The chemical problem at this site on a MarR family transcriptional regulator is that nonpolar side chains, a leucine and a proline among them, sit amid charged and polar groups. A binder has to cover the greasy parts without stranding a charge or hydrogen-bonding group away from water.

Target sequence: MTEDELFNRRTLGMRMAMVVRQWRAIIDDAVTDTGLTQSSWTVMMQLSLLGDNVSVSELAEVQGIELPPLMRTLAQLEKQGYLLRTISPYDKRCRLLQLTPKGRALLQTLTEVIEACQQRVTQNIPAADMDTFSNTLNQLACNMRHLRK

Starting binder, a 72-residue minibinder: SREALKRLVIRLSDIVVAGYQRARAEEEAVEEEAEEDDEEGEERRRAYRRLQERYFAIARALSRFWERHLAN

Structure prediction before any mutation:
């Protein structure tokens, strides 16, 4: 049985997990020179999408991860000067996050690398097929959110 | 040049980050020395916290300047 035949016999969930793992490995290899871990570049990308004054709790919720590993990643990024954390002046239980210009410069490099990787991975796939896949992904995400409520 | 401005903004970022980290360390030192009913220590601690907030705001302003003028 070929590797392609074996992949196609797995469940949808197993196939999605395998593809995501391969994607993360490709990105990790491409960003090796930055010294960032998968956790670090993932956090950087999420902060870019969520904007200024994101709380640590919001970030953990969006990523679907526990606070202790997130706190370790944030501490590493702060030590490197890529972000700052501060106690909210309005709620002492809340920690606010802010990317520094150094962090934004790194994020710009990461975005370029990730876009280049995505281009290579999808270069032989018609744009219409990718649009259909994107729409299907959106519907799957919506369905799963509703099932968890 | 644009690249020279980027390097300047990154250097300013490092200076601001260092100032923020020093103010945080000073606040922590005051907390370790704090005794019961130490109003002077509490005022110093609050002053360092206000300084942290100012450095954080400066970093945010620099970051927004970067996004508006230096990011592609």
């Amino acid at each position: 049985m070929t590797e392609d035949e074996l992949f196609n016999r797995r469940t949808l969930g197993m196939r999605m997990a395998m593809v995501v793992r391969q994607w993360r490995a490709i990105i990790d290899d491409a960003v090796t020179d930055t010294g960032l871990t998968q956790s670090s570049w993932t956090v950087m990308m999420q902060l870019s999408l969520l904007g200024d004054n994101v709380s640590v709790s919001e970030l953990a919720e969006v990523q679907g991860i526990e606070l202790p590993p997130l706190m370790r990643t944030l501490a590493q990024l702060e030590k490197q000067g890529y972000l700052l954390r501060t106690i909210s002046p309005y709620d002492k239980r809340c920690r606010l996050l802010q990317l520094t210009p150094k962090g934004r410069a790194l994020l710009q490099t990461l975005t370029e690398v990730i876009e280049a990787c995505q281009q290579r991975v999808t270069q032989n796939i018609p744009a219409a097929d990718m649009d259909t896949f994107s729409n299907t992904l959106n519907q799957l995400a919506c369905n799963m959110r509703h099932l968890r409520k | 040049s644009r690249e020279a401005l980027k390097r300047l903004v990154i250097r300013l970022s490092d200076i601001v980050v260092a100032g923020y980290q020093r103010a945080r360390a000073e606040e922590e030192a005051v907390e370790e020395e704090a005794e019961e009913d130490d109003e002077e220590g509490e005022e110093r601690r609050r002053a360092y916290r206000r300084l942290q907030e100012r450095y954080f705001a400066i970093a945010r302003a620099l970051s927004r300047f970067w996004e508006r003028h230096l990011a592609n």

All structures and outcomes here are computed, with no affinity measurements behind them. Swaps are always in the binder, and each step is compared with the baseline, the best design up to that point.

## Step 1: Y20I/R64E

Y20, on helix 1, rests on target L84 and hydrogen-bonds to the target's R85 backbone. R64, on helix 2, pairs with target D52. Predicted affinity for Y20I/R64E is about level, so the baseline stays. I20 still covers L84, while the hydrogen bond and salt bridge disappear, suggesting neither is essential.

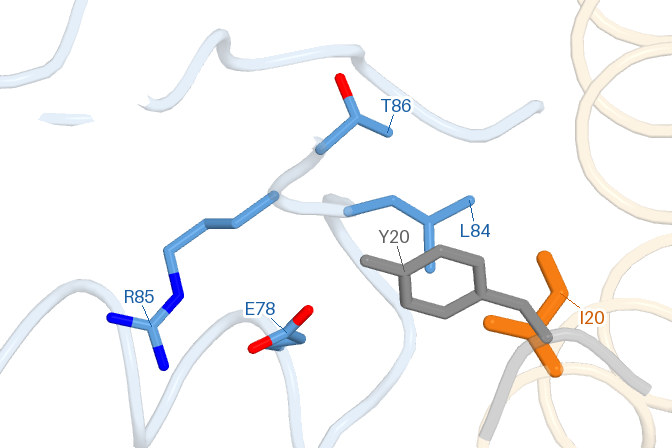
Y20I near target E78, L84, R85 and T86, with the old side chain gray, the new one orange and target residues blue. These views use one predicted model apiece and draw its polar contacts as dashes; some don't hold up in repeat predictions, and the text doesn't count them.

## Step 2: Y20I/E53D/L62R

Y20I returns with two helix 2 swaps: E53 has no steady partner, and L62 lies against target P101. Here the call is that predicted binding falls sharply, with no reliable pose. Since Y20I was tolerated before and E53D is conservative, I suspect the charge placed beside proline's nonpolar ring.

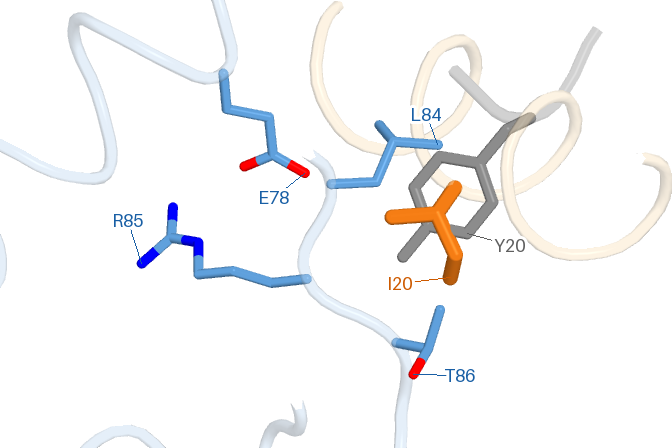
Y20I beside target E78, L84, R85 and T86.

## Step 3: E53S/L62F

The same two helix 2 positions change, the unpartnered E53 and the P101 contact L62. With E53S/L62F, binding is likely to be better, and this becomes the baseline. F62 stays on target P101 and binder I10 joins it, although binder D14 and R60 lose polar links to target K102 and N53. Better proline coverage may explain the gain, but E53S could contribute.

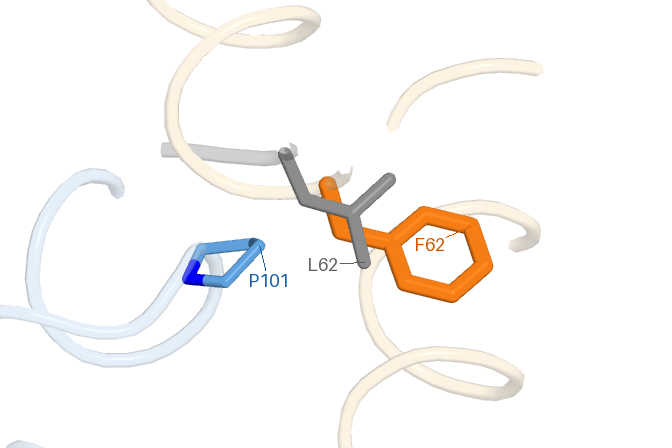
L62F beside target P101.

## Step 4: A59L/S63Y

On helix 2, A59 grazes target L84 and Q98, while S63 hydrogen-bonds to target R104 and the L99 backbone. The variant shows a large predicted affinity loss and no dependable pose. Both replacements add bulk, and tyrosine probably cannot fit where serine reaches the target's main chain.

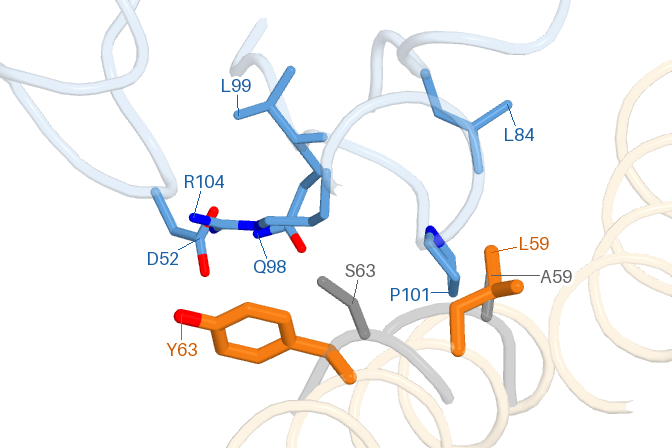
S63Y/A59L near target L84, Q98, L99, P101 and R104.

## Step 5: F56R/A59R/E67G

F56, on helix 2, covers target L84, T86 and Q98, with A59 alongside. E67 forms a salt bridge with target R104. The computed call is that binding drops steeply, and the pose is uncertain. Two arginines likely suit the leucine patch poorly, and glycine may also loosen the helix.

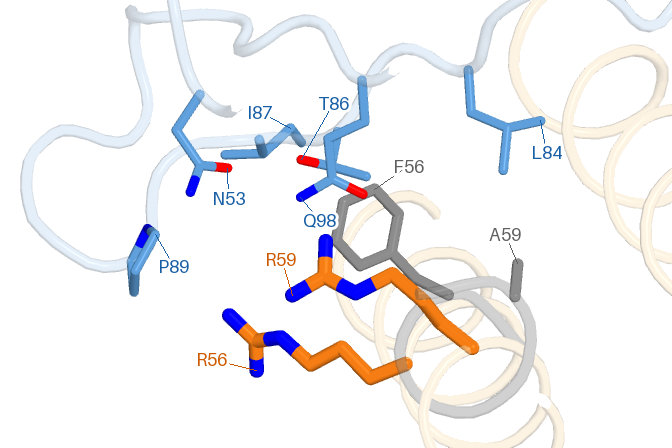
F56R/A59R near target N53, L84, T86 and Q98.

## Step 6: K6S/V9T

Early in helix 1, K6 brushes target Q108 and V9 leans on target P101. If these swaps are made, binding is expected to be poorer. Neither new residue holds a contact, though binder S63 and N72 pick some up. Threonine trades one of valine's methyls for a hydroxyl, plausibly a worse match for proline.

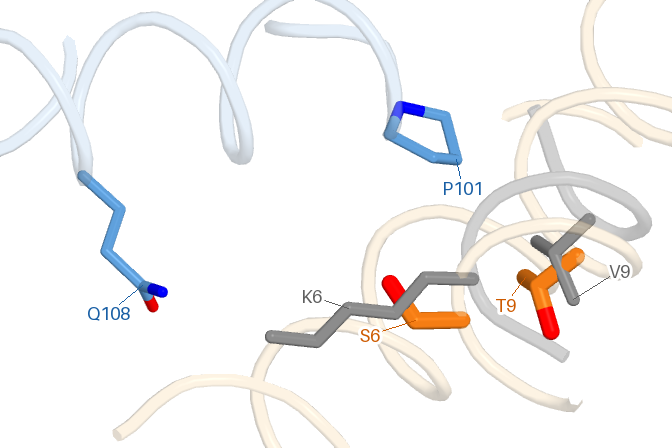
V9T/K6S near target P101 and Q108.

## Step 7: F56H/F62K

These phenylalanines cover separate target patches, F56 at L84, T86 and Q98, and F62 at P101. Predicted affinity takes a large loss, with no trustworthy pose. Both swaps make nonpolar contacts polar, and lysine at 62 echoes the arginine of step 2, though either swap could be responsible.

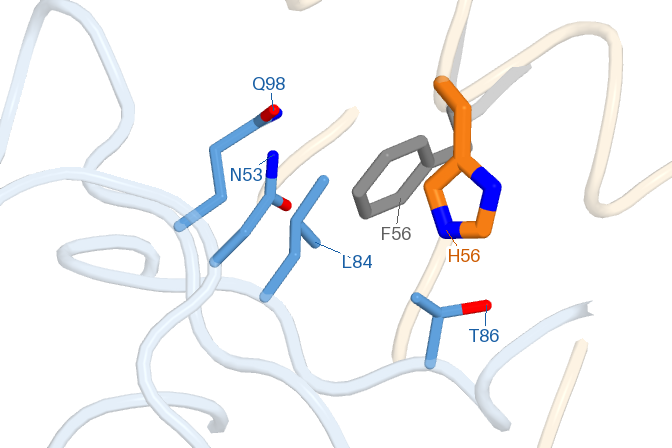
F56H, laid onto the earlier design's pose, near target N53, L84, T86 and Q98.

## Step 8: Q21V/F56Y/A59Q

Q21, on helix 1, hydrogen-bonds to the target's E78 backbone, while F56 and, lightly, A59 touch target L84 and Q98. The call on this trio is that predicted binding is down. V21 has no partner. Y56 gains a hydrogen bond to target N53 but leaves L84, as does binder V17. Q59 does reach L84, but a polar amide is probably an inferior cover.

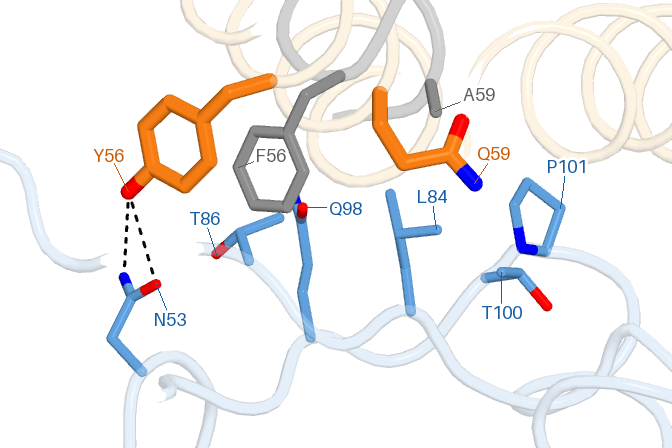
F56Y/A59Q near target N53, L84, T86 and Q98.

## Step 9: V30I/W66Y

V30, on helix 1, makes no lasting target contact, whereas W66, on helix 2, spans target P101, R104 and A105. With both swapped, binding is likely to be far poorer, and no convincing pose emerges. The contacts don't explain so large an effect from such mild swaps.

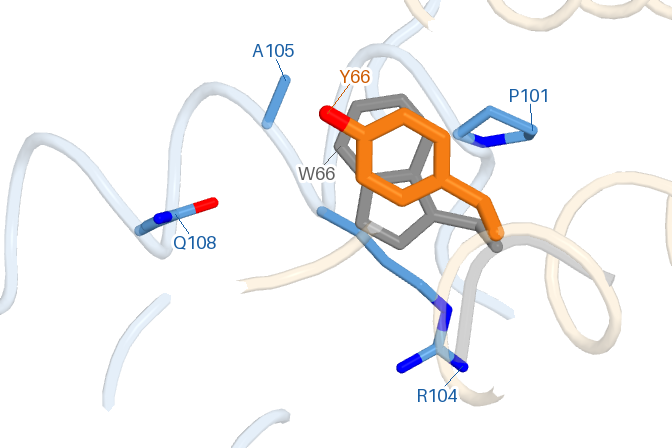
W66Y, laid onto the earlier design's pose, near target P101, R104, A105 and Q108.

## Step 10: I10E/V17A/Q21N

Along helix 1, I10 touches target P101 and K102, V17 touches target L84 and T100, and Q21 bonds to the target's E78 backbone. The result is a heavy predicted affinity loss without a credible pose. Adding charge at 10 and shortening the other two could weaken the whole helix face.

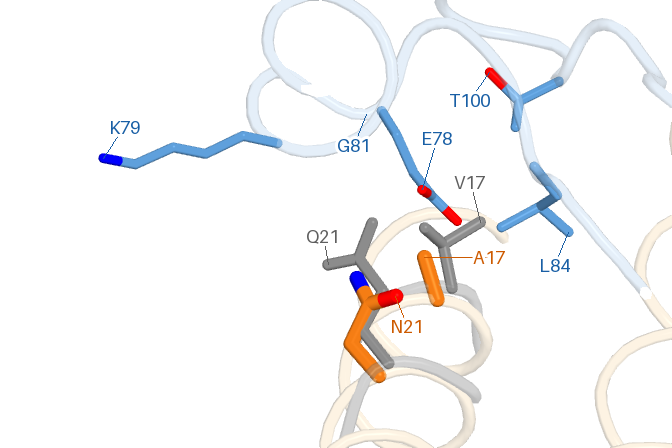
V17A/Q21N, laid onto the earlier design's pose, near target E78, L84 and T100.

## Step 11: Y20F/A59V/E67K

Y20 contacts target L84 and the R85 backbone, A59 only skims target L84 and Q98, and E67 pairs with target R104. Here the modelled call is that binding is up, giving a new baseline. F20 rests on target L84 and T86, and V59 on L84 and T100. K67 still lies against R104 despite their like charges. Fuller nonpolar packing is my likeliest explanation, though no swap is isolated.

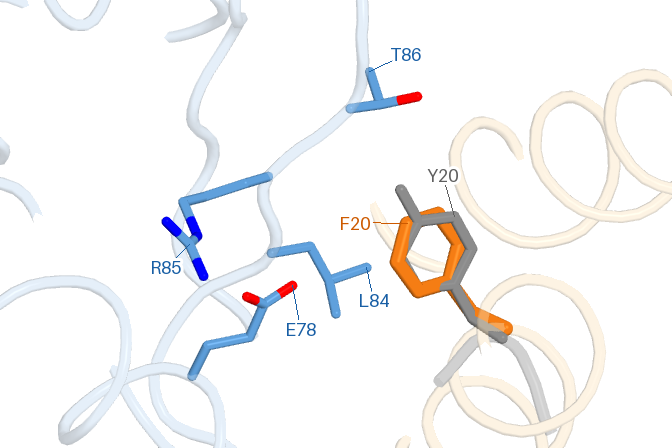
Y20F beside target E78, L84, R85 and T86.

## Step 12: F62L/W66Y

F62 and W66 both sit on target P101, with W66 extending to target R104 and A105. If both shrink, binding is expected to be better, and the pair is carried forward. Y66 keeps tryptophan's partners while L62 only grazes P101. Binder S63 now meets that proline, and binder R60 regains its bond to target N53. Smaller side chains may let the helix settle closer. Step 9's outcome therefore seems to depend on V30I or the surrounding residues, rather than tyrosine alone.

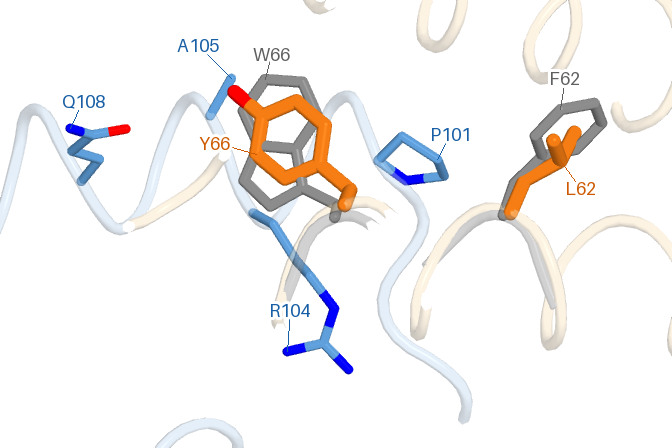
W66Y/F62L near target P101, R104, A105 and Q108.

## Step 13: V9M/Q21E

V9 sits against target P101, and Q21 donates a hydrogen bond to the target's E78 backbone. Predicted affinity for this variant is far lower. M9 hardly reaches the proline, binder S63 slips off it, and E21 finds no partner. Glutamate lacks glutamine's donor group and may also be repelled by E78.

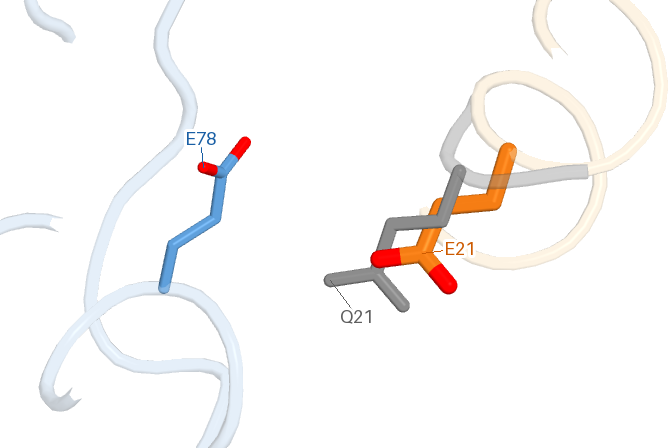
Q21E beside target E78.

## Step 14: Q21R/R24E

Q21 holds the target's E78 backbone. R24, a turn further along, forms a salt bridge with E78 and bonds to the target's R85 backbone, despite nearby positive charges. The call is a steep fall in predicted binding. R21 keeps the backbone bond and packs against E78, but E24 now faces that acid with a like charge, making the reversal the likelier cause.

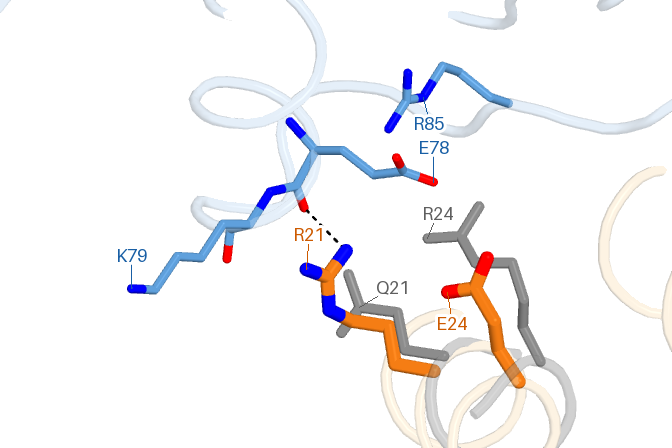
Q21R/R24E near target E78, K79 and R85.

## Step 15: I10Q/A71T

I10 covers target P101 and K102, while A71, in the binder's tail, just reaches target Q108. With these swaps, binding is likely to be much poorer, and the pose is unresolved. As in step 10, a polar residue replaces isoleucine, which points toward lost nonpolar packing without excluding A71T.

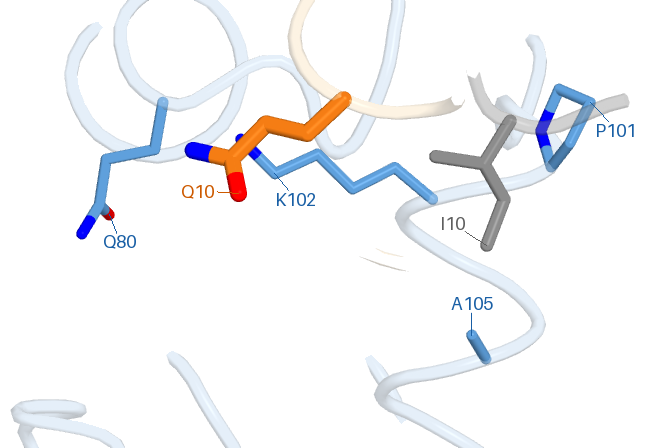
I10Q, laid onto the earlier design's pose, near target P101, K102 and A105.

## Step 16: F20N/F56L/R60Y

F20 and F56 share target L84, and F56 also covers target T86 and Q98. R60 lies along Q98 and bonds to target N53. This variant shows a large predicted affinity loss. N20 loses contact, L56 keeps only L84, and Y60 keeps only Q98. Removing both phenyl rings probably leaves the target's strands poorly covered.

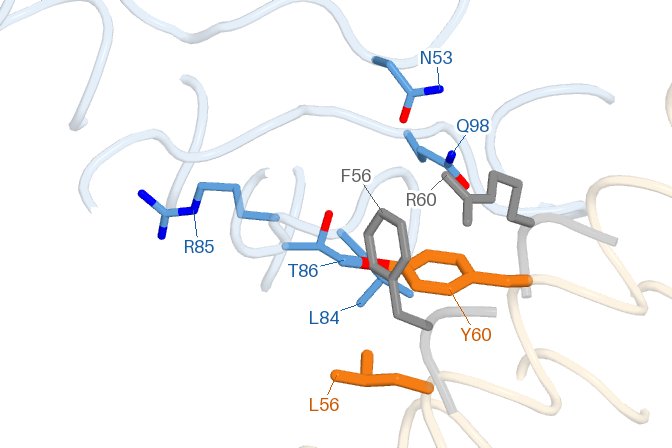
R60Y/F56L near target N53, L84, T86 and Q98.

## What the target wants

The best design is the step 12 baseline, Y20F/E53S/A59V/W66Y/E67K, with position 62 back at leucine. It is predicted to bind far better than the start, with a confidently modelled interface.

Final binder: SREALKRLVIRLSDIVVAGFQRARAEEEAVEEEAEEDDEEGEERRRAYRRLQSRYFAIVRALSRFYKRHLAN

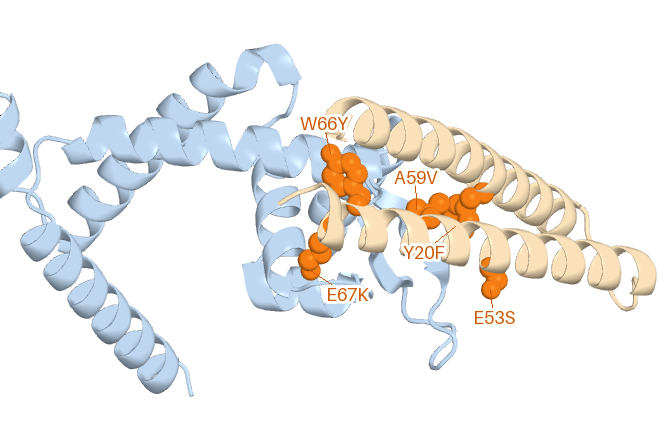
The final complex, with the target pale blue, the binder pale orange and side chains that differ from the start as orange spheres.

The predictions favor nonpolar cover over two target patches. Around L84, the binder uses V17, F20, F56 and a modestly sized V59. Around P101, it uses V9, I10 and an aromatic at 66, with leucine or phenylalanine at 62.

Between and beside these patches, they favor a small hydrogen-bonding S63 at the target's L99 backbone, and a donor at 21 and a positive R24 facing target E78. The starting salt bridges from binder positions 14, 64 and 67 appear dispensable.

Avoid charged or polar replacements over either patch, a bulky residue at 63, and acids facing E78. Because every step combines swaps, these preferences are inferences, firmest where several variants agree.